# A nanobody against a HicB family antitoxin, mutant by mutant

The surface covered by this nanobody ran from a few strands, across a loop, and onto a helix, mixing acidic side chains with small hydrophobic patches. It belonged to a type II toxin-antitoxin system HicB family antitoxin from Thioalkalivibrio. All structures and effects came from computation, and none from experiment.

Target sequence: MRYMSYGVRLSRDEAGRYLVTCRDVPEALTDGESQEEALREMGDALRVALAGYVTEGRPIPTPSLTRDGETIVEVDVD

Starting nanobody: QVQLVESGGGLVQAGGSLRLSCAASGSTFNIKSMGWYRQAPGKQRELVAAIVRSGTKIYADSVKGRFTLSRDNAKNTVYLQMNSLKPEDTAVYYCNVRLRGSYWGQGTQVTVSS

Modelled complex:
Amino acid sequence: MRYMSYGVRLSRDEAGRYLVTCRDVPEALTDGESQEEALREMGDALRVALAGYVTEGRPIPTPSLTRDGETIVEVDVD
Amino acid sequence: QVQLVESGGGLVQAGGSLRLSCAASGSTFNIKSMGWYRQAPGKQRELVAAIVRSGTKIYADSVKGRFTLSRDNAKNTVYLQMNSLKPEDTAVYYCNVRLRGSYWGQGTQVTVSS
């Protein structure tokens, strides 16, 4: 079992939904109606995106140092 | 199985405009996000603009005010209107669509000459 930890940023949109982005894996972006839902969706978005890197033979992005205001999401990459 | 068709790239002078198009077809139920990413030689692929399922749009700081993303949900297509282009915008532009998998287009070259 191999885990990677990525910093993600939560913000609210004008409709009151939560937007989640990841600067190390920019295609892993999603939203949700609650913080918990949005973070679950981000965990899945990261898993799916990273699986694509492996399938394409691209190196898995190295997690950057977390910035203020970011939350850590752990992803199983195996 | 999802297929992406990208178009609209090319060579343009600084200050010019281009419009990119990305149409998704195949098993396109429940698209979670669609967007444009770019990669210059020797650099990582970076976000340009994307739209999530709710319709919220995200832009890189470097393109805000110059680029506009729009979506045609009936055609599962996103468009990127790129105005006031700069040489720094030169890159291969890739479309990404995410649903149960993450799918990339073939890439389209955008070259902005000074």

Residues were numbered sequentially along each chain, without an antibody numbering scheme. Each mutant was made from the best design so far and compared with it.

## 1. V52S and I58V

Both mutations fell in the nanobody's CDR2. V52 had rested on target L19, L29, T30 and D31, and I58 on the same two leucines. Predicted binding was far weaker. No reliable pose emerged, perhaps because the pair removed too much hydrophobic cover from the leucines.

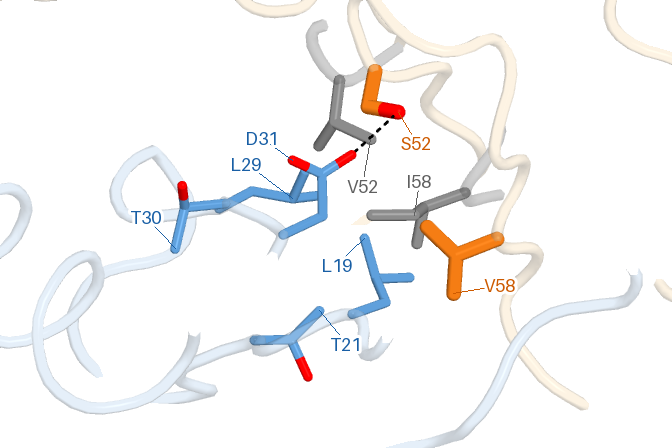
V52S and I58V near target L19 and L29, with old side chains gray, new ones orange and target residues blue. These views use one predicted model apiece and draw its polar contacts as dashes; a bond that most other predictions lack is treated as absent in the text.

## 2. S54G and T56S

In CDR2, S54 had touched target R17 and hydrogen-bonded to D31, while T56 touched and hydrogen-bonded to target D13. The pair was predicted to be neutral and was not kept. G54 bonded to D31 through its backbone and S56 still bonded to D13, so both polar links survived.

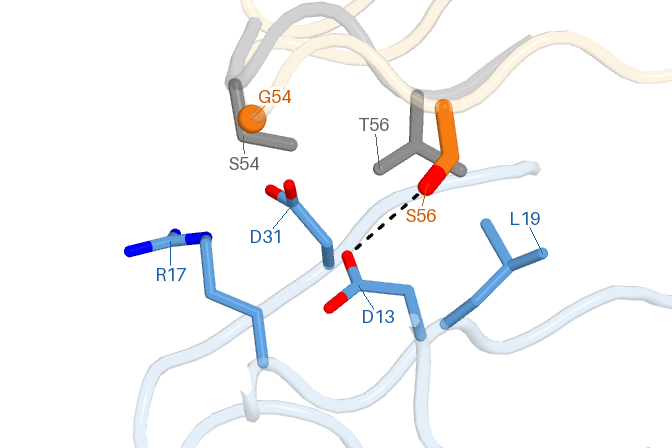
S54G and T56S beside target D13, R17 and D31.

## 3. S54D

Aspartate replaced the serine lying against target R17 and D31. This mutant ranked far lower. It had no dependable pose, plausibly because target D13 and D31 repelled the added negative charge.

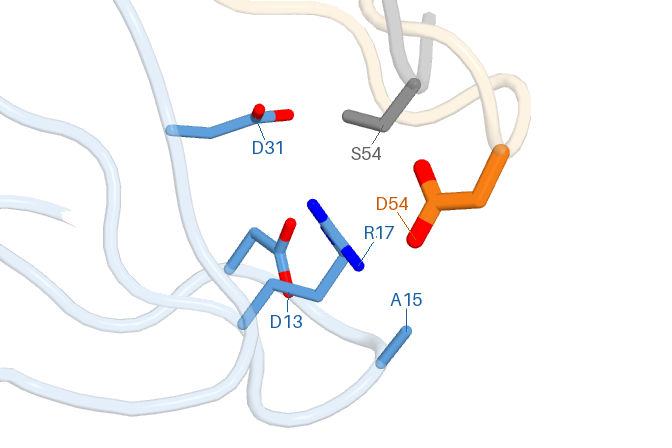
S54D with target D13, R17 and D31.

## 4. R98D

R98, in CDR3, had hydrogen-bonded to target T30 and the L29 backbone, and leaned on A45. The mutation was expected to reduce affinity sharply. D98 made no lasting contact, and a short, negative side chain probably suited this acidic neighborhood poorly.

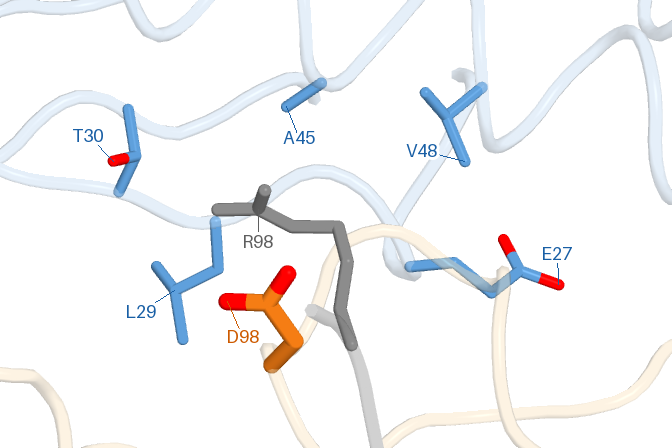
R98D near target L29, T30 and A45.

## 5. S102P

S102, in CDR3, had only grazed target E27, V48 and A49. With proline, the nanobody was predicted to bind much more weakly. P102 settled against E27 and A49, and binder R100 gained a salt bridge to target D44, but CDR2 lost contacts with target L29, T30 and D31. The rigid ring may have shifted the whole fit.

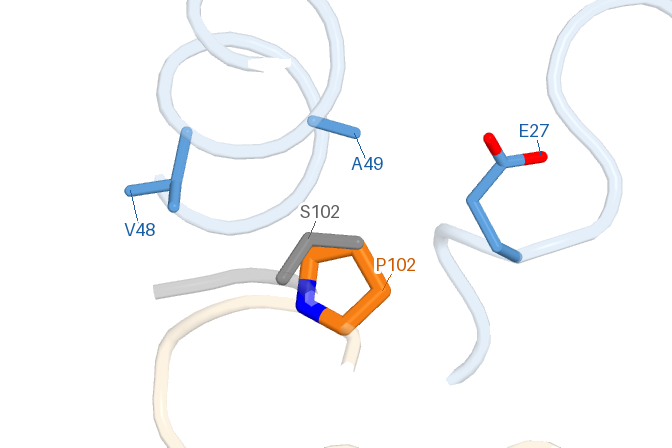
S102P beside target E27, V48 and A49.

## 6. S33N, I58M, N96F and G101Y

S33, in CDR1, had touched target L29, and I58 both L19 and L29. In CDR3, N96 and G101 had skimmed target E27 and V48, respectively. Together the mutations were predicted to be strongly deleterious. All four new residues made contact, but M58 traded target L29 for T21, and binder Y37, A50 and V52 each lost a contact. The added bulk may have unseated them.

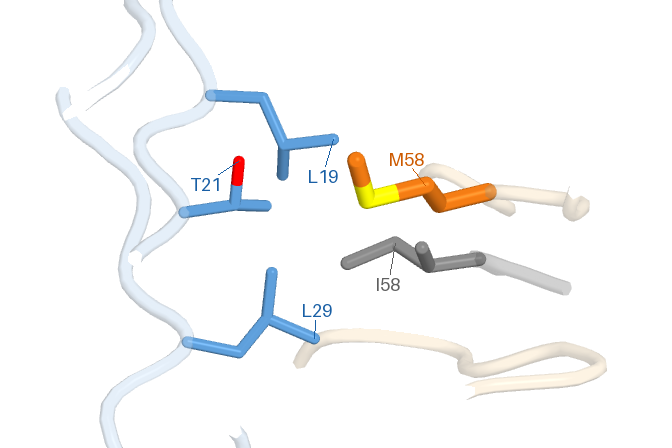
I58M with target L19, T21 and L29.

## 7. K32R and L99A

K32, in CDR1, had formed a salt bridge with target E41, while L99, in CDR3, had no regular partner. Predicted binding was stronger, and this became the best design so far. R32 kept the bridge, A99 stayed clear of the target, and binder N96 gained contact with target E27. Arginine's broad charged group may have helped, but neither mutation was tested alone.

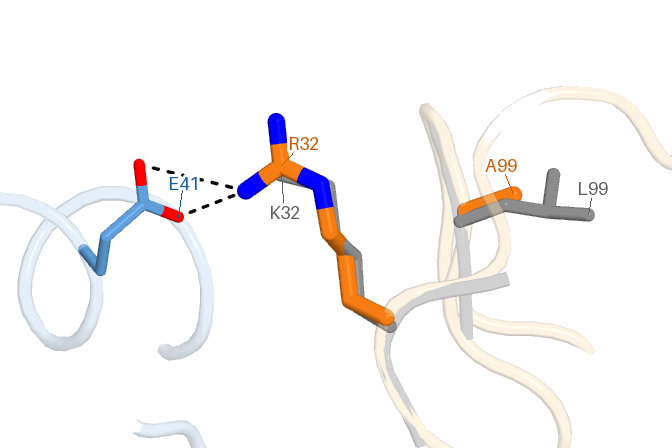
K32R and L99A, shown with target E41.

## 8. R53Y, I58F, N96S and R100L

I58 had covered target L19 and L29, and N96 had touched E27. R53 (CDR2) and R100 (CDR3) had merely brushed target D31 and V48, respectively. The mutant ranked far lower. Without a credible pose, the cause stayed open, with crowding at 58 and the loss of two positive charges both possible.

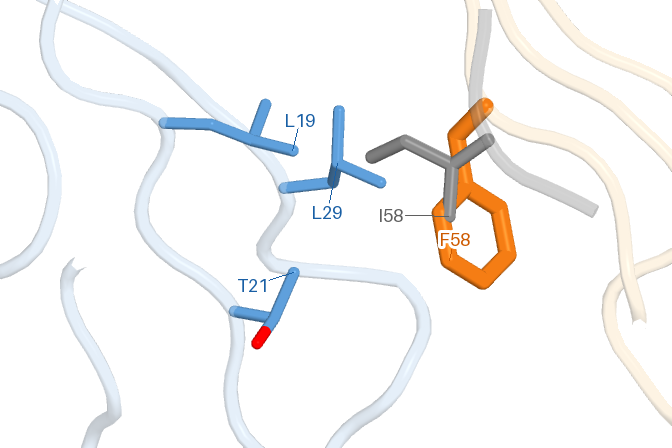
I58F near target L19, T21 and L29.

## 9. R32S and T56V

R32 had paired with target E41, and T56 had hydrogen-bonded to D13. The combination was expected to reduce affinity. S32 had no stable contact and V56 hardly reached target D13 or D31, so two polar links vanished, and either could have mattered.

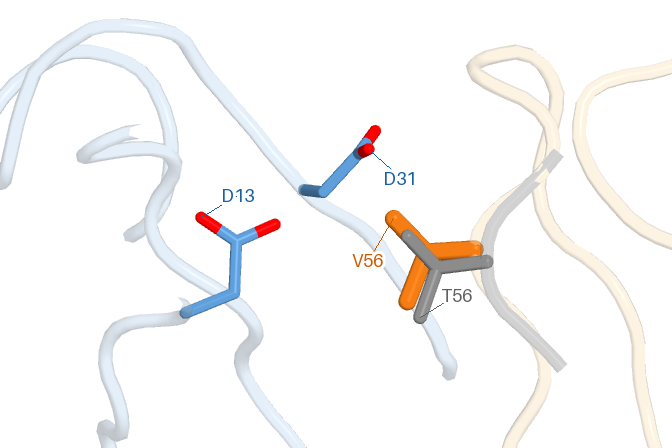
T56V beside target D13 and D31.

## 10. G101A

G101 had been at the fringe of target V48. Predicted binding was essentially unchanged, and the mutation was not kept. Alanine remained equally marginal, its methyl group apparently finding little to do.

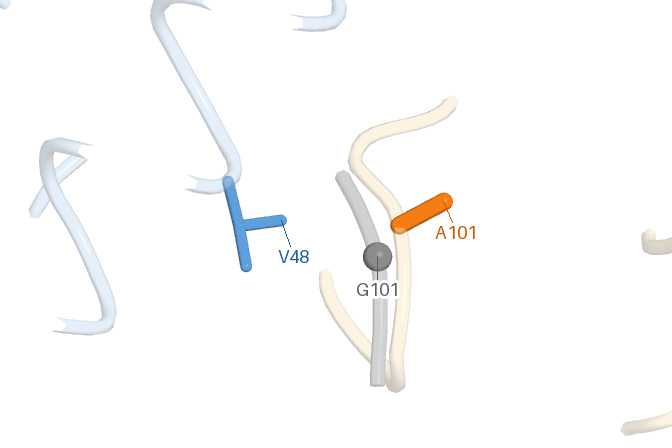
G101A near target V48.

## 11. S54G

This time the serine contacting target R17 and D31 became glycine on its own. The mutant was predicted to bind more tightly and became the best design so far. G54 hydrogen-bonded to D31 through its backbone, and binder R98 gained a salt bridge to target D44. Glycine's flexibility may have eased the fit. In mutant 2, T56S or the different background might have masked this benefit.

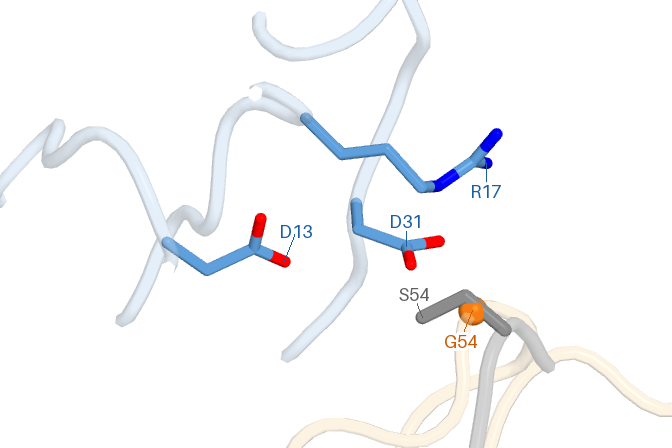
S54G with target D13, R17 and D31.

## 12. R53S and S102N

R53 had made only glancing contact with target D31, and S102 now lay against V48. Predicted binding was much weaker. S53 gained a hydrogen bond to D31 and N102 still touched V48, although binder R98 lost its own V48 contact. These small changes did not explain so large a drop.

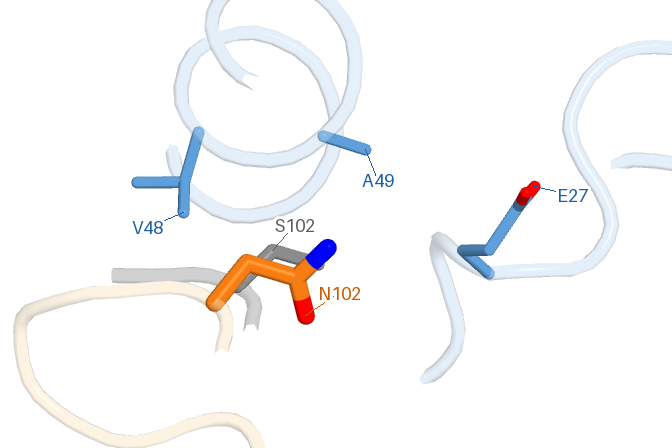
S102N beside target E27, V48 and A49.

## 13. T56V

Here only the threonine bonded to target D13 was replaced. The mutation was predicted to be deleterious. V56 still touched D13 but could not hydrogen-bond, and new salt bridges from framework R45 to target E27 and E56 did not compensate. Since the two side chains were similar in size, the missing hydroxyl was the likely cause.

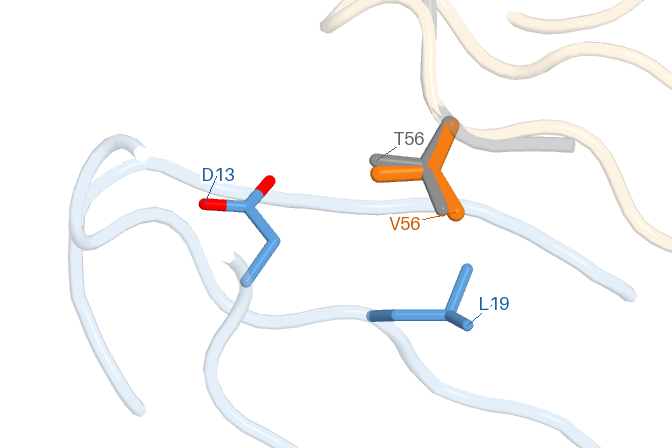
T56V near target D13 and L19.

## 14. I58V, R98N, R100S and G101A

I58 had spanned target L19 and L29. R98 had hydrogen-bonded to target T30, paired with D44 and touched A45 and V48, while R100 and G101 had only skirted V48. The set was expected to enhance affinity, and all four were carried forward.

V58 kept target L19, and S100 and A101 remained peripheral. N98 hydrogen-bonded to the backbone of target E27 and A45, while binder R32 extended its contacts to target T30 and D44. The compact amide may have left R32 room to pair with both E41 and D44, though no single mutation could be credited. The tolerance of V58 here also cast suspicion on V52S in mutant 1.

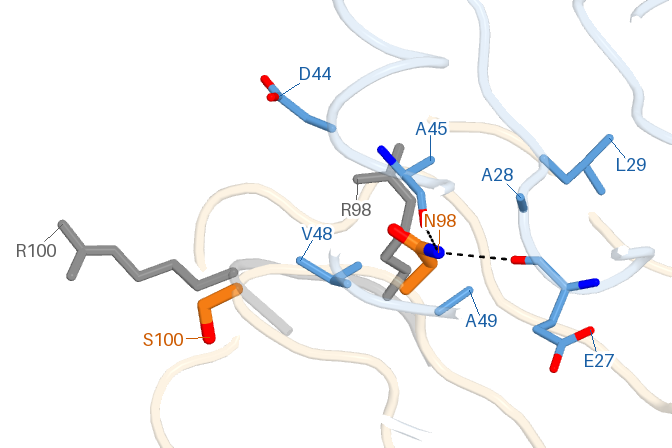
R98N and R100S with target E27, D44, A45 and V48.

## 15. V58Y

V58 had rested on target L19. Tyrosine ranked far lower. It touched target T21 instead, suggesting that the ring was too large for the spot over the leucine.

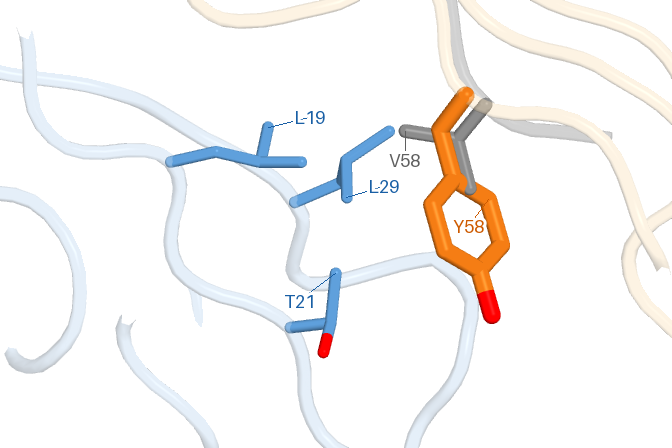
V58Y beside target L19, T21 and L29.

## 16. R32E

R32 had formed salt bridges with target E41 and D44 and lain along T30 and A45. The charge reversal was predicted to be strongly deleterious. E32 hydrogen-bonded to T30 but sat near the like-charged E41, and binder S33 and N98 each lost a bond to the target backbone. Repulsion had probably replaced attraction.

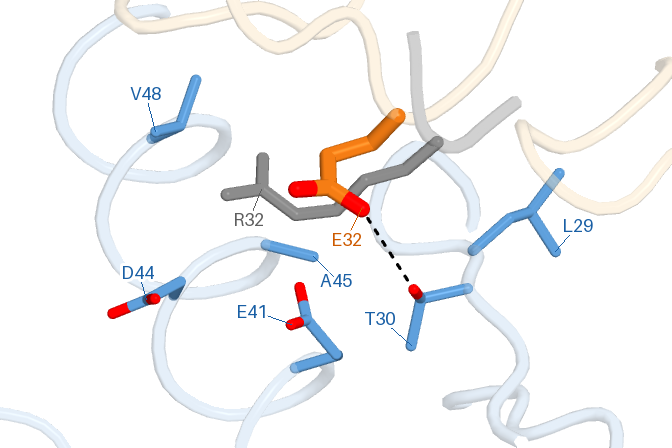
R32E with target T30, E41 and D44.

## 17. G54Y

G54 had offered just a backbone hydrogen bond to target D31. The mutant ranked about level and was not kept. Y54 preserved that bond, spread across target R17, D31, G32 and E33, and hydrogen-bonded to E33. Binder R53 gained a salt bridge to D31, while T56 lost its packing against target D13. The site evidently had room, but the extra contacts brought no net predicted gain.

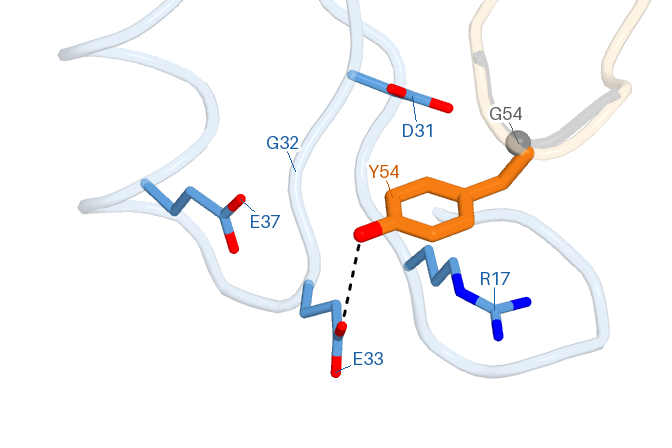
G54Y near target R17, D31, G32 and E33.

## 18. R32Y and A50G

R32 had bridged target E41 and D44, while A50, in CDR2, had scarcely met target L29. The pair was predicted to bind far more weakly. Y32 still lay against target T30, D44 and A45 but formed no salt bridges, and G50 remained marginal. Binder R53 paired with E41 instead. The lost charge at 32 was the likelier cause, though A50G could have contributed.

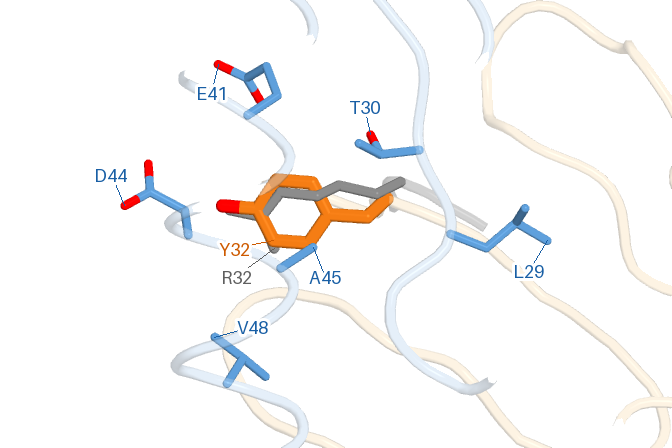
R32Y with target T30, E41, D44 and A45.

## What this target wants from a binder

The best design overall was mutant 14, carrying K32R, S54G, I58V, R98N, L99A, R100S and G101A. It ranked far above the start, with a confidently predicted interface.

Final nanobody: QVQLVESGGGLVQAGGSLRLSCAASGSTFNIRSMGWYRQAPGKQRELVAAIVRGGTKVYADSVKGRFTLSRDNAKNTVYLQMNSLKPEDTAVYYCNVNASASYWGQGTQVTVSS

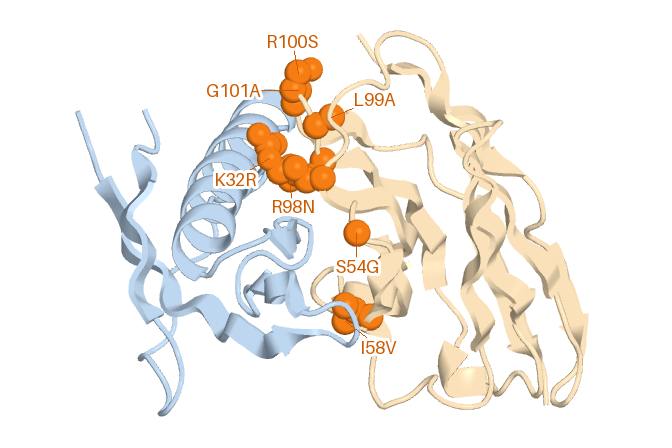
The final complex, with the target pale blue, the binder pale orange and side chains that differ from the start as orange spheres.

The predictions favored a positive side chain at binder position 32, with arginine reaching target E41 and D44. They favored compact hydrophobic residues over the target's leucines, with V52 on L19 and L29 and V58 on L19. Position 56 did best with a hydroxyl for target D13. At 54, glycine or tyrosine served, each using its backbone to bond to target D31. At 98, asparagine bonded to the target backbone in the best combination. Binder S33 on target L29, and framework Y37 and W104 around target E27, completed the interface.

The predictions disfavored negative charge at 32, 54 or 98, an aromatic ring at 58, valine at 56 and proline at 102. Added contacts alone were a poor guide, especially when they came at the expense of these anchors.